A surface that mixes positive charge, hydrophobic side chains and strand backbone asks several things of a binder at once: complement the charges, cover the greasy patches, and leave no buried polar group without a partner. Our target, an archaeal Rad60/SUMO-like domain-containing protein, offers such a site where a helix lies beside a strand. The binder is a nanobody (VHH). Every structure and every judgment about binding here comes from computation, and none from measurement.

Target sequence: MMIQVEDSRTGKLIKLDVKEHHKIERIVDIILKHMGLLQENRSYTLVLDGKELNPQLTIEDCIHKMGLKENDKLTLWARVVGGAW

Starting nanobody: EVQLVESGGGLVQAGGSLRLSCAASGFTISGYDMDWYRQAPGKQRVVVASIDTGDLKFYSNSVKGRFTISRDNAKNTVYLQMNSLKPEDTAVYYCAALNEDKDRGKTTQYWGQGTQVTVSS

Predicted starting complex, target first:
């Protein structure tokens, strides 16, 4: 299943081929690895249509509970104290 | 001795296809994130595709669905299928293996020697 992720700070777009068993937390880790952000003391989250995806969810959960579909575009956000969107 | 050996590079016309192979020895790729990088003349080495231990695949925007990474753990080999090649894809392509031990803060990374891909117009 192909998805796209845009870094909200730079506008950089990447593509991932994900499977239903993949967890959001692992997907975020891979994105951060390739963006050179793993060494920052910050947390990041994926957002679909303004809704933050719980890191413990699988892609299967996101398909059934959050309406995730083929070729959807997600946004990567740095989580800040105080509930940034 | 750990070794990554790329093959399958060469000269190809624009619009053509190539399949790169990266054969590993001295370690088992199933425990590693496997990456393809490329370096064009005068440019920095950049990642174009990755596959992690759980088969999560990453692609840079520049390859826009034209490249497909895959792995065959039984053959200890990673592949890059390159379709619809463009002159701007001309580069030396490198295979890399990465293992991150977050508990100890340790990163192990191995590199191949690279294979040349040249796309003529």
């Amino acid at each position: 299943m192909m998805i796209q992720v845009e870094d909200s700070r730079t506008g950089k777009l990447i593509k991932l081929d994900v499977k239903e068993h993949h967890k959001i937390e692992r997907i975020v880790d891979i994105i951060l690895k390739h963006m050179g952000l793993l060494q920052e003391n910050r947390s990041y989250t994926l957002v679909l249509d303004g809704k933050e995806l719980n890191p413990q969810l699988t892609i299967e959960d996101c398909i059934h509970k959050m309406g995730l579909k083929e070729n959807d575009k997600l946004t990567l956000w740095a989580r800040v104290v105080g509930g940034a969107w | 001795e750990v070794q990554l050996v790329e093959s399958g590079g060469g000269l190809v016309q624009a619009g053509g296809s190539l399949r790169l192979s990266c054969a590993a020895s001295g370690f088992t790729i199933s425990g590693y994130d496997m990456d393809w990088y490329r370096q064009a003349p005068g440019k920095q080495r950049v990642v174009v595709a990755s596959i992690d231990t759980g088969d999560l695949k990453f692609y840079s925007n520049s390859v826009k669905g034209r490249f497909t990474i895959s792995r065959d753990n039984a053959k200890n080999t990673v592949y890059l299928q390159m379709n619809s090649l463009k002159p701007e894809d001309t580069a030396v392509y490198y295979c890399a293996a990465l293992n991150e031990d977050k508990d100890r803060g340790k990163t192990t990374q191995y590199w191949g020697q690279g294979t040349q891909v040249t796309v003529s117009s």

Numbering is sequential along each chain and follows no antibody scheme. The target's helix presents Arg26, Ile27, Ile30, Lys33 and His34, its strand contributes Leu13 through Val18, and His22 lies in the loop between them. The nanobody meets them mainly through CDR2, its second complementarity-determining region. Each trial mutates the best design so far, called the parent.

## Trial 1: S50T

Ser50 in the binder's CDR2 rests against target His34 and hydrogen-bonds to it. S50T underperforms the parent in silico, and no reliable binding arrangement is predicted. Threonine keeps the hydroxyl but adds a methyl group, for which there may be no room.

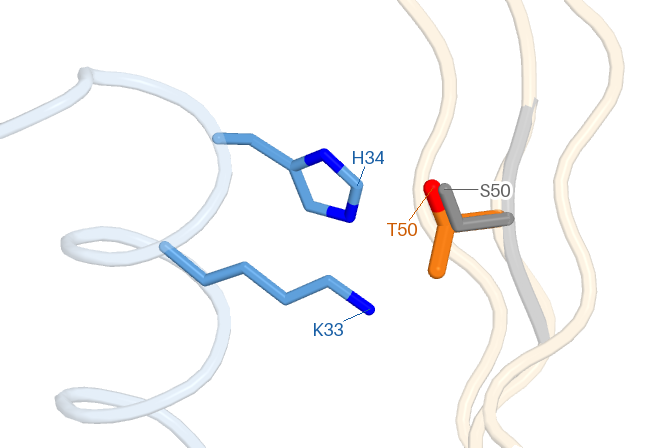
S50T is overlaid on the parent's pose near target Lys33 and His34, with the old side chain gray, the new one orange and target residues blue. Dashes in these pictures mark polar contacts in a single prediction; the text goes by what most predictions agree on, which may be fewer bonds.

## Trial 2: L56I

This mutation alters CDR2 Leu56, which nestles among target Val18, His22, Arg26, Ile27 and Ile30. The variant underperforms in silico and cannot be placed on the target with confidence. Isoleucine branches closer to the backbone, which may fit poorly in this parent's loop.

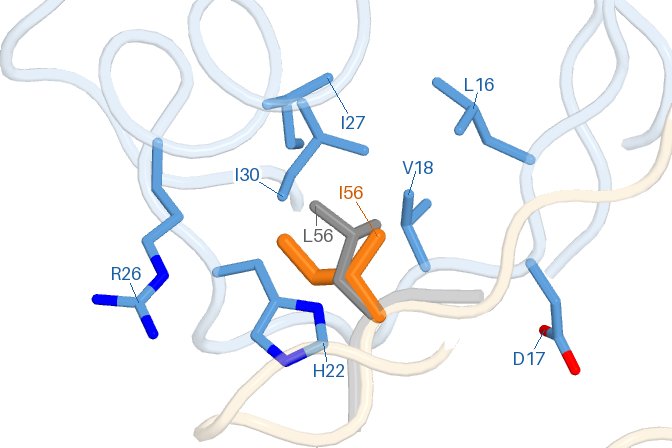
L56I is shown with target Leu16, Asp17, Val18, His22, Arg26, Ile27 and Ile30.

## Trial 3: L98D

Leu98 in CDR3 leans on target Lys33. With L98D, the design performs about level with the parent in silico, so the mutation is not kept. Asp98 retains the contact and adds a salt bridge to Lys33. Binder Glu100 also pairs with target Arg26, while binder Lys102 loses its bridge to target Asp29. Exposed charge pairs compete with water, which may explain why the exchange brings little.

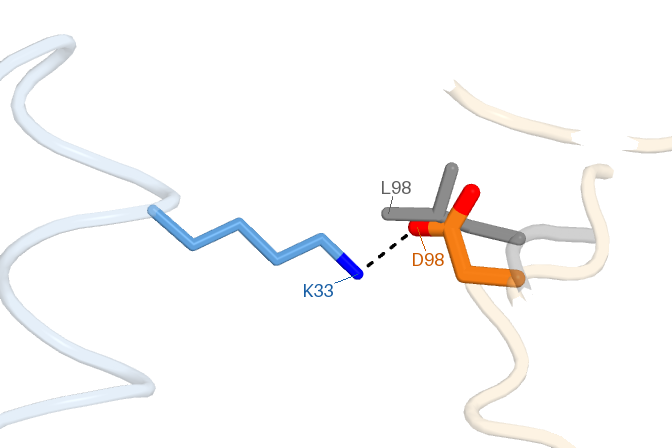
L98D is shown beside target Lys33.

## Trial 4: F58D

CDR2 Phe58 spans the target's strand and helix, touching Ile14 and His34. In silico, F58D underperforms, leaving no dependable model of the complex. It probably costs too much to replace a hydrophobic ring with a charge that prefers water.

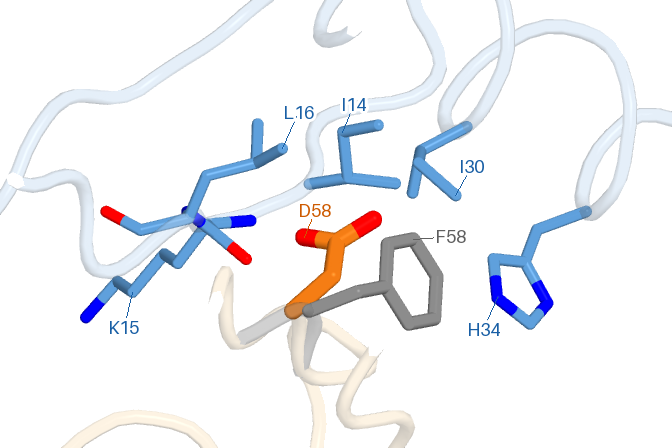
F58D is overlaid on the parent's pose near target Ile14, Lys15, Leu16, Ile30 and His34.

## Trial 5: S50N

Asparagine replaces binder Ser50, the hydrogen-bond partner of target His34. The result underperforms in silico, and its placement is uncertain. An amide can also form hydrogen bonds, but its greater bulk and different geometry may not suit this spot.

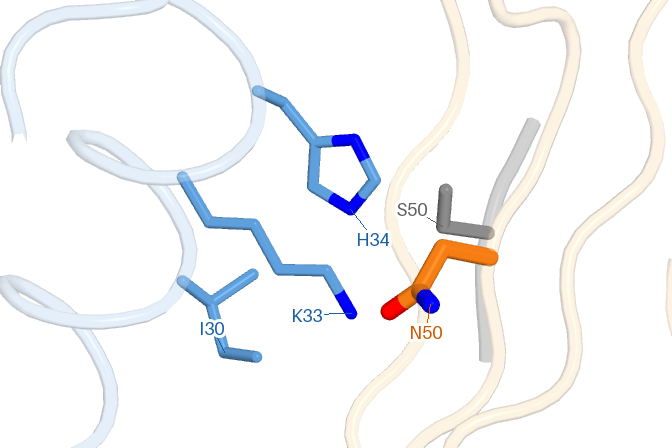
S50N is shown with target Ile30, Lys33 and His34.

## Trial 6: D55E

CDR2 Asp55 lies against target Lys19 and forms a salt bridge with it. D55E underperforms in silico, with no convincing complex predicted. Since the charge is unchanged, side-chain length or an effect on the loop's shape is the likelier cause.

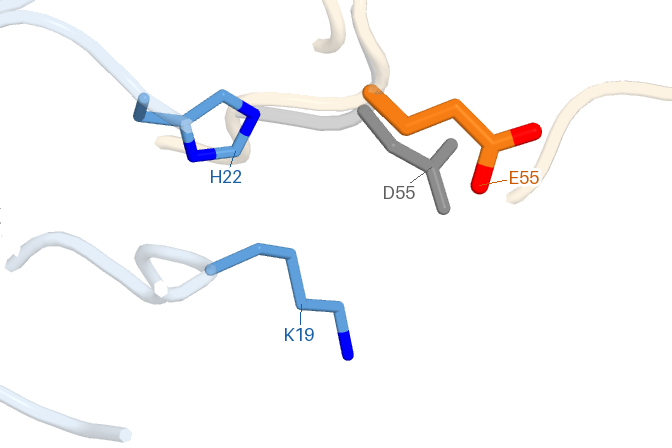
D55E is shown with target Lys19 and His22.

## Trial 7: G54T

Gly54 in CDR2 hydrogen-bonds to target His22 through its backbone. G54T outperforms the parent in silico and is carried forward. Thr54 keeps the backbone bond and adds a side-chain hydrogen bond to His22, while binder Leu56 loses touch with target Val18. The new bond plausibly explains the gain, and replacing glycine may also steady the loop.

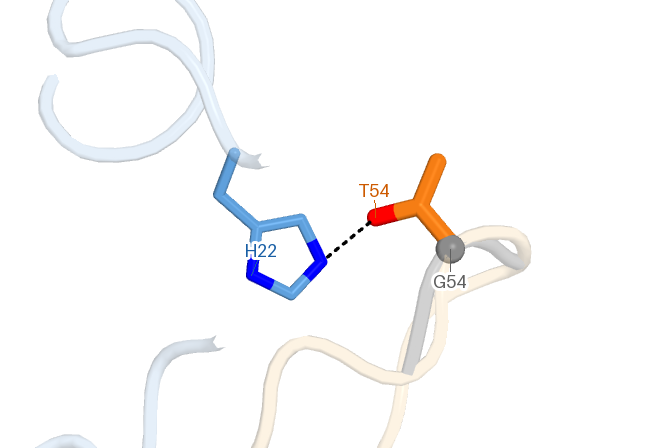
G54T is shown beside target His22.

## Trial 8: S50T

In the parent that now carries G54T, binder Ser50 still hydrogen-bonds to target His34. Here S50T underperforms by a wide margin in silico, again without a reliable pose. The change at position 54 does not appear to make room for a branched side chain at 50.

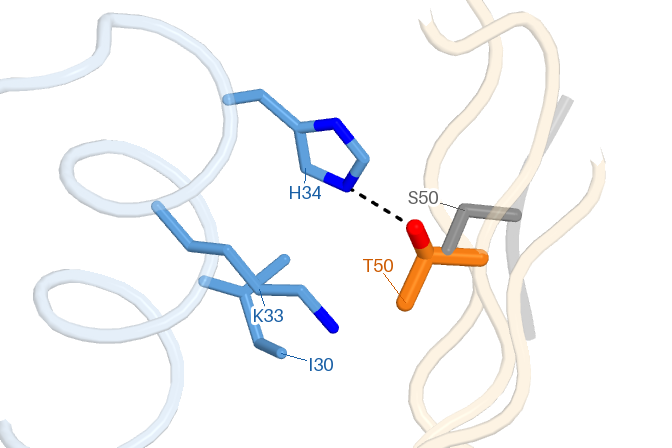
S50T is shown with target Ile30, Lys33 and His34.

## Trial 9: T53Y

CDR2 Thr53 only grazes target Arg26. T53Y roughly matches the parent in silico and is not adopted. The tyrosine does settle against Arg26, so the position can accept a large ring, but an added contact need not improve predicted binding.

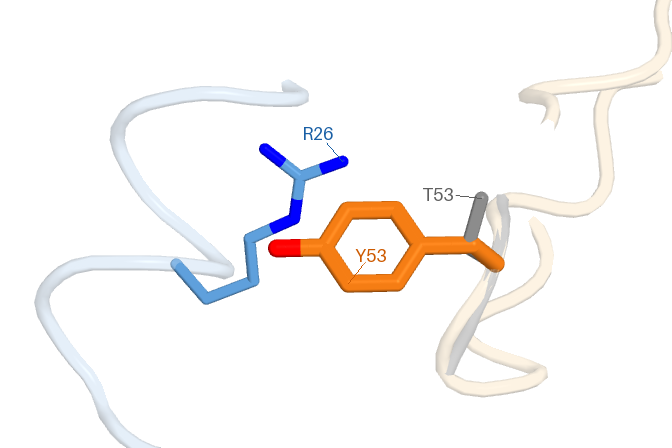
T53Y is shown beside target Arg26.

## Trial 10: S50Y/K102H

These mutations replace binder Ser50, bonded to target His34, and CDR3 Lys102, now only in faint contact with target Asp29. The pair underperforms badly in silico and yields no trustworthy complex. Crowding by tyrosine would fit the other results at position 50, although the effects of the two mutations cannot be separated.

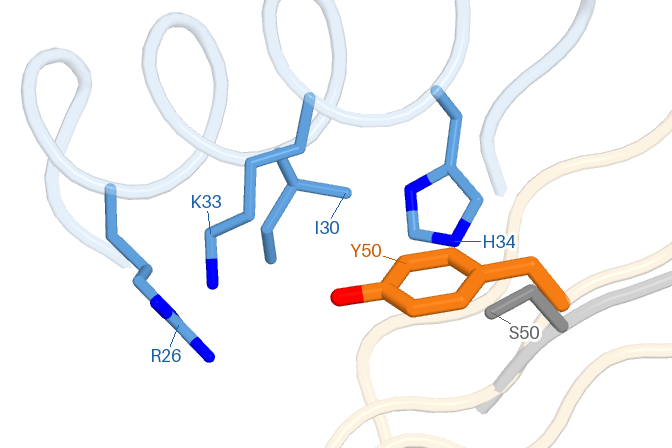
S50Y is shown with target Arg26, Ile30, Lys33 and His34.

## Trial 11: S50Q

Glutamine puts a long amide side chain where binder Ser50 meets target His34. In silico the variant greatly underperforms, and its position on the target is unresolved. Threonine, asparagine and glutamine are all polar and all larger than serine, which suggests that size is the constraint.

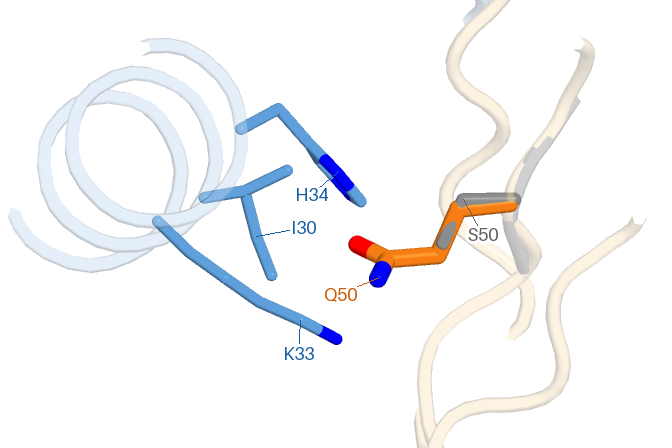
S50Q is overlaid on the parent's pose near target Ile30, Lys33 and His34.

## Trial 12: Y59R

CDR2 Tyr59 pairs with the target's strand through a backbone-to-backbone hydrogen bond with Lys15. Y59R strongly underperforms in silico, with no credible binding mode. Arginine has the same backbone groups, so that bond does not explain the result. Repulsion from target Lys15 is one possibility.

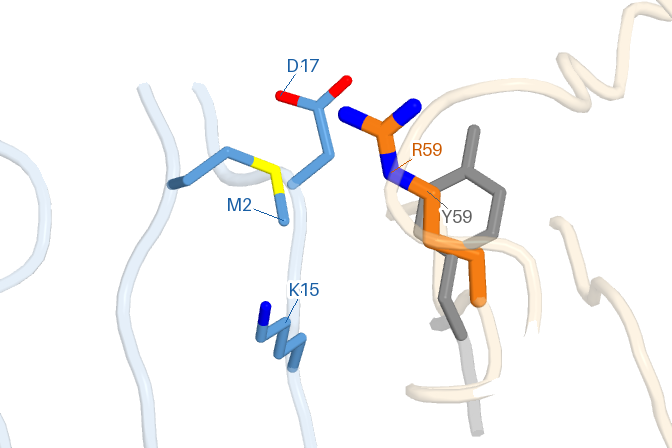
Y59R is shown with target Met2, Lys15 and Asp17.

## Trial 13: D55G

Glycine removes the side chain of binder Asp55, which in this parent rests against target Lys19. The variant underperforms markedly in silico and has no well-defined pose. With both a longer acid and glycine disfavored, aspartate's particular shape may support the contact or the loop itself.

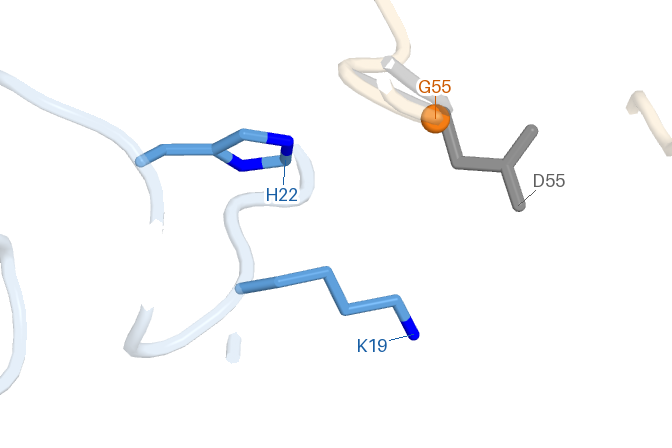
D55G is shown with target Lys19 and His22.

## Trial 14: L56I

L56I is now made alongside Thr54, in a parent whose Leu56 touches target His22, Arg26, Ile27 and Ile30. This time it outperforms in silico and joins G54T in the parent.

Ile56 touches the same residues. Elsewhere, binder Phe58 gains contact with target Leu16, while the Ser50 hydrogen bond to target His34 and the Leu98 contact with target Lys33 are lost. These shifts do not clearly explain the gain. Only G54T distinguishes this variant from that of trial 2, so Thr54 may set the loop in a shape that suits isoleucine. A mutation's value can depend on its neighbors.

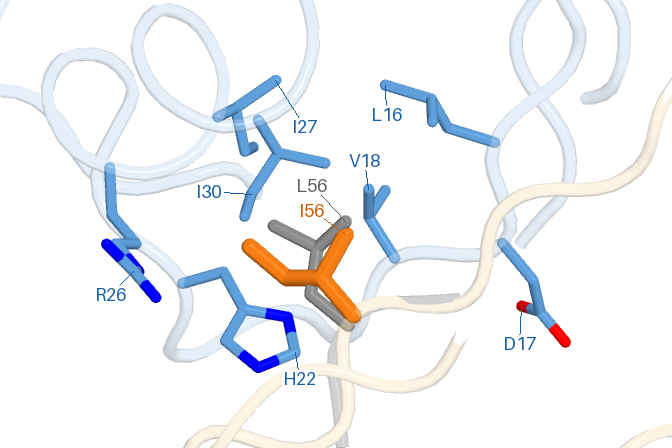
L56I is shown among target Leu16, Asp17, Val18, His22, Arg26, Ile27 and Ile30.

## Trial 15: F58V/L98D

Binder Phe58 now contacts target Ile14, Leu16 and His34, while binder Leu98 hardly reaches target Lys33. F58V/L98D outperforms by a large margin in silico, and both mutations are carried forward.

The pose shifts. Val58 keeps the ring's partners and adds target Ile30, whereas Asp98 makes no lasting contact. Binder Val47 and Ser50 settle against target His34, and Ser50 regains its hydrogen bond, though binder Asp35 loses its salt bridge to target Lys33. A smaller hydrophobic residue may let the nanobody seat more closely. L98D made little difference in an earlier parent, but neither mutation is tested alone in this one, so the credit belongs to the pair.

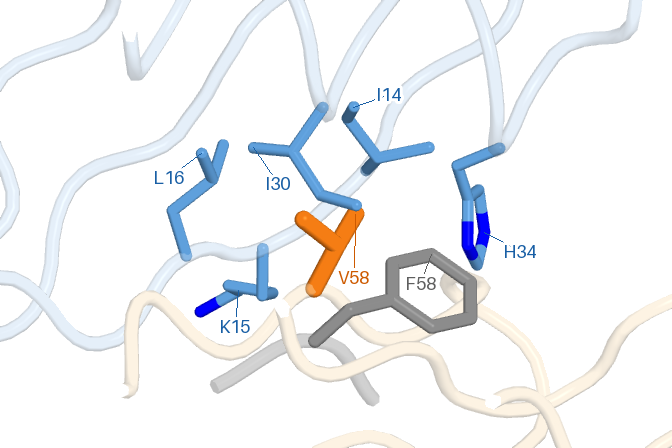
F58V is shown with target Ile14, Lys15, Leu16, Ile30 and His34.

## Trial 16: D52W/I56M

CDR2 Asp52 forms a salt bridge with target Arg26 and touches Ile30, and binder Ile56 sits against target His22, Arg26, Ile27 and Ile30. The double mutant severely underperforms in silico and cannot be reliably positioned. Lost charge, tryptophan's bulk or methionine's flexibility could each disturb the fit against the helix.

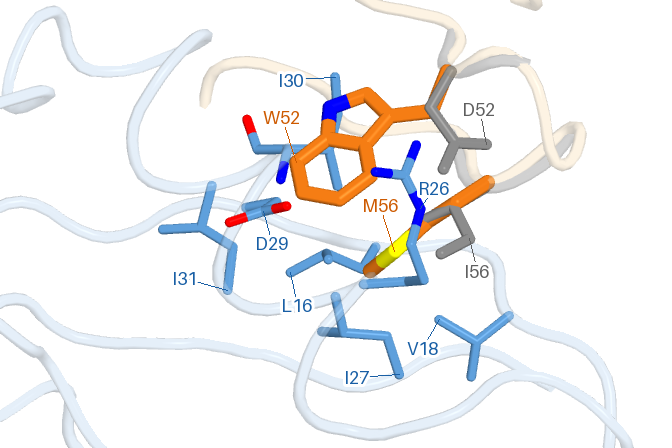
D52W/I56M is overlaid on the parent's pose near target Leu16, Val18, Arg26, Ile27, Asp29, Ile30 and Ile31.

## Trial 17: Y59W

Tryptophan enlarges the ring of binder Tyr59, whose backbone bonds to target Lys15. In silico, Y59W underperforms heavily. Yet Trp59 keeps that bond and spreads over target Met2, Lys15, Leu16 and Asp17, and binder Asp52 gains packing against target Arg26. Binder Ser50 loses its packing against target His34, so the larger ring may compromise the fit elsewhere.

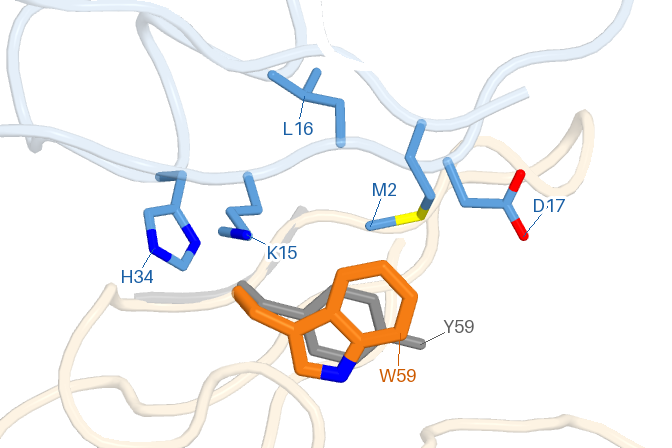
Y59W is shown with target Met2, Lys15, Leu16, Asp17 and His34.

## Trial 18: K57H/Y59Q

CDR2 Lys57 lies against target Asp17 and pairs with its backbone, while binder Tyr59 pairs with the backbone of target Lys15. Changing both gives a design that substantially underperforms in silico. These contacts survive, and Gln59 also rests against Lys15. However, binder Thr54 loses its side-chain bond to target His22, and framework Lys64 no longer packs against Lys15. Either mutation might subtly reposition the loop.

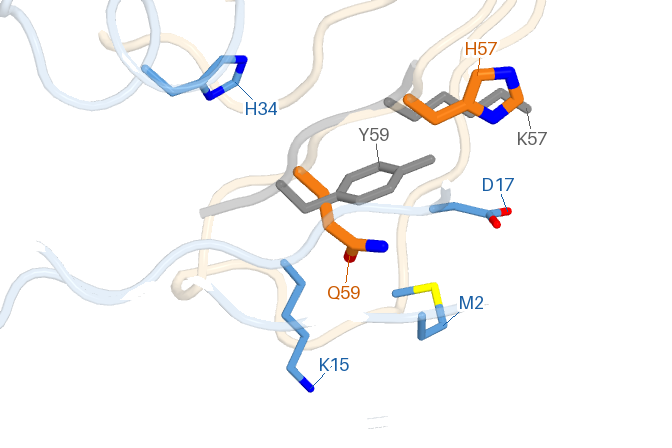
K57H/Y59Q is shown with target Met2, Lys15, Asp17 and His34.

## Trial 19: D52S

Serine replaces binder Asp52, which bridges to target Arg26 and touches Ile30. The variant is about even with the parent in silico and is not kept. Ser52 only brushes those residues. Binder Asp35 takes over from Asp33 in pairing with target Lys33, binder Val58 gains target Ile31, and binder Ile56 loses target Ile30. The Arg26 salt bridge thus appears dispensable, perhaps because nearby contacts compensate.

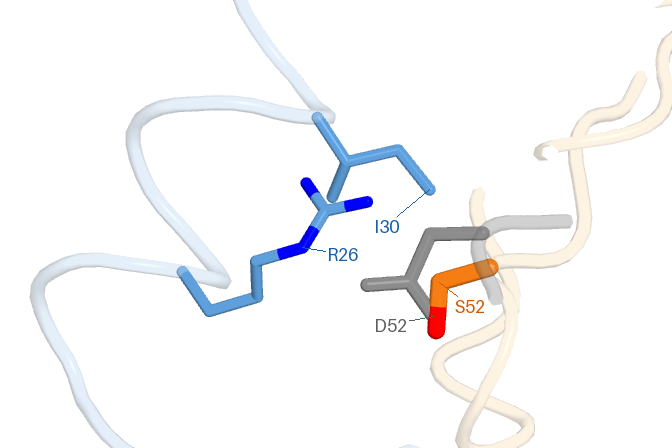
D52S is shown with target Arg26 and Ile30.

## What the predictions favor

The best design is that of trial 15, carrying G54T/L56I/F58V/L98D. It far outperforms the starting nanobody in silico, and its interface is predicted with confidence.

Final sequence: EVQLVESGGGLVQAGGSLRLSCAASGFTISGYDMDWYRQAPGKQRVVVASIDTTDIKVYSNSVKGRFTISRDNAKNTVYLQMNSLKPEDTAVYYCAADNEDKDRGKTTQYWGQGTQVTVSS

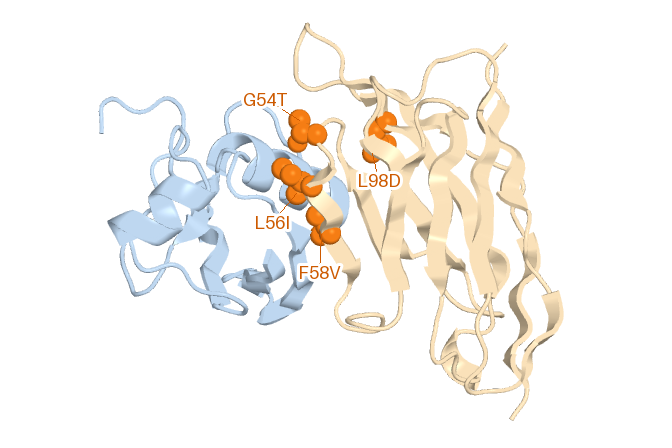
The whole final complex shows the target in pale blue, the binder in pale orange and the side chains that differ from the start as orange spheres.

The predictions favor an interface carried by CDR2. At its center are compact, branched hydrophobic residues: Ile56 against the target's helix and loop, and Val58 between its helix and strand. Both come with context, since Ile56 helps only once Thr54 is present, and Val58 is tested only with Asp98. Small hydroxyl side chains flank this center, with Ser50 bonding to target His34 and Thr54 to target His22.

Binder Lys57 and Tyr59 pair with the target's strand through their backbones, yet the predictions favor keeping their side chains too, along with Asp55. Binder Asp33 and Asp52 complement target Lys33 and Arg26, although serine serves about as well at 52.

The changes to avoid, by these predictions, are enlarging Ser50, placing an acid at 58, lengthening or removing the side chain at 55, replacing Tyr59 with arginine or tryptophan, and the pairs D52W/I56M and K57H/Y59Q. In these models, the target rewards a well-fitting CDR2 more than added bulk or extra salt bridges.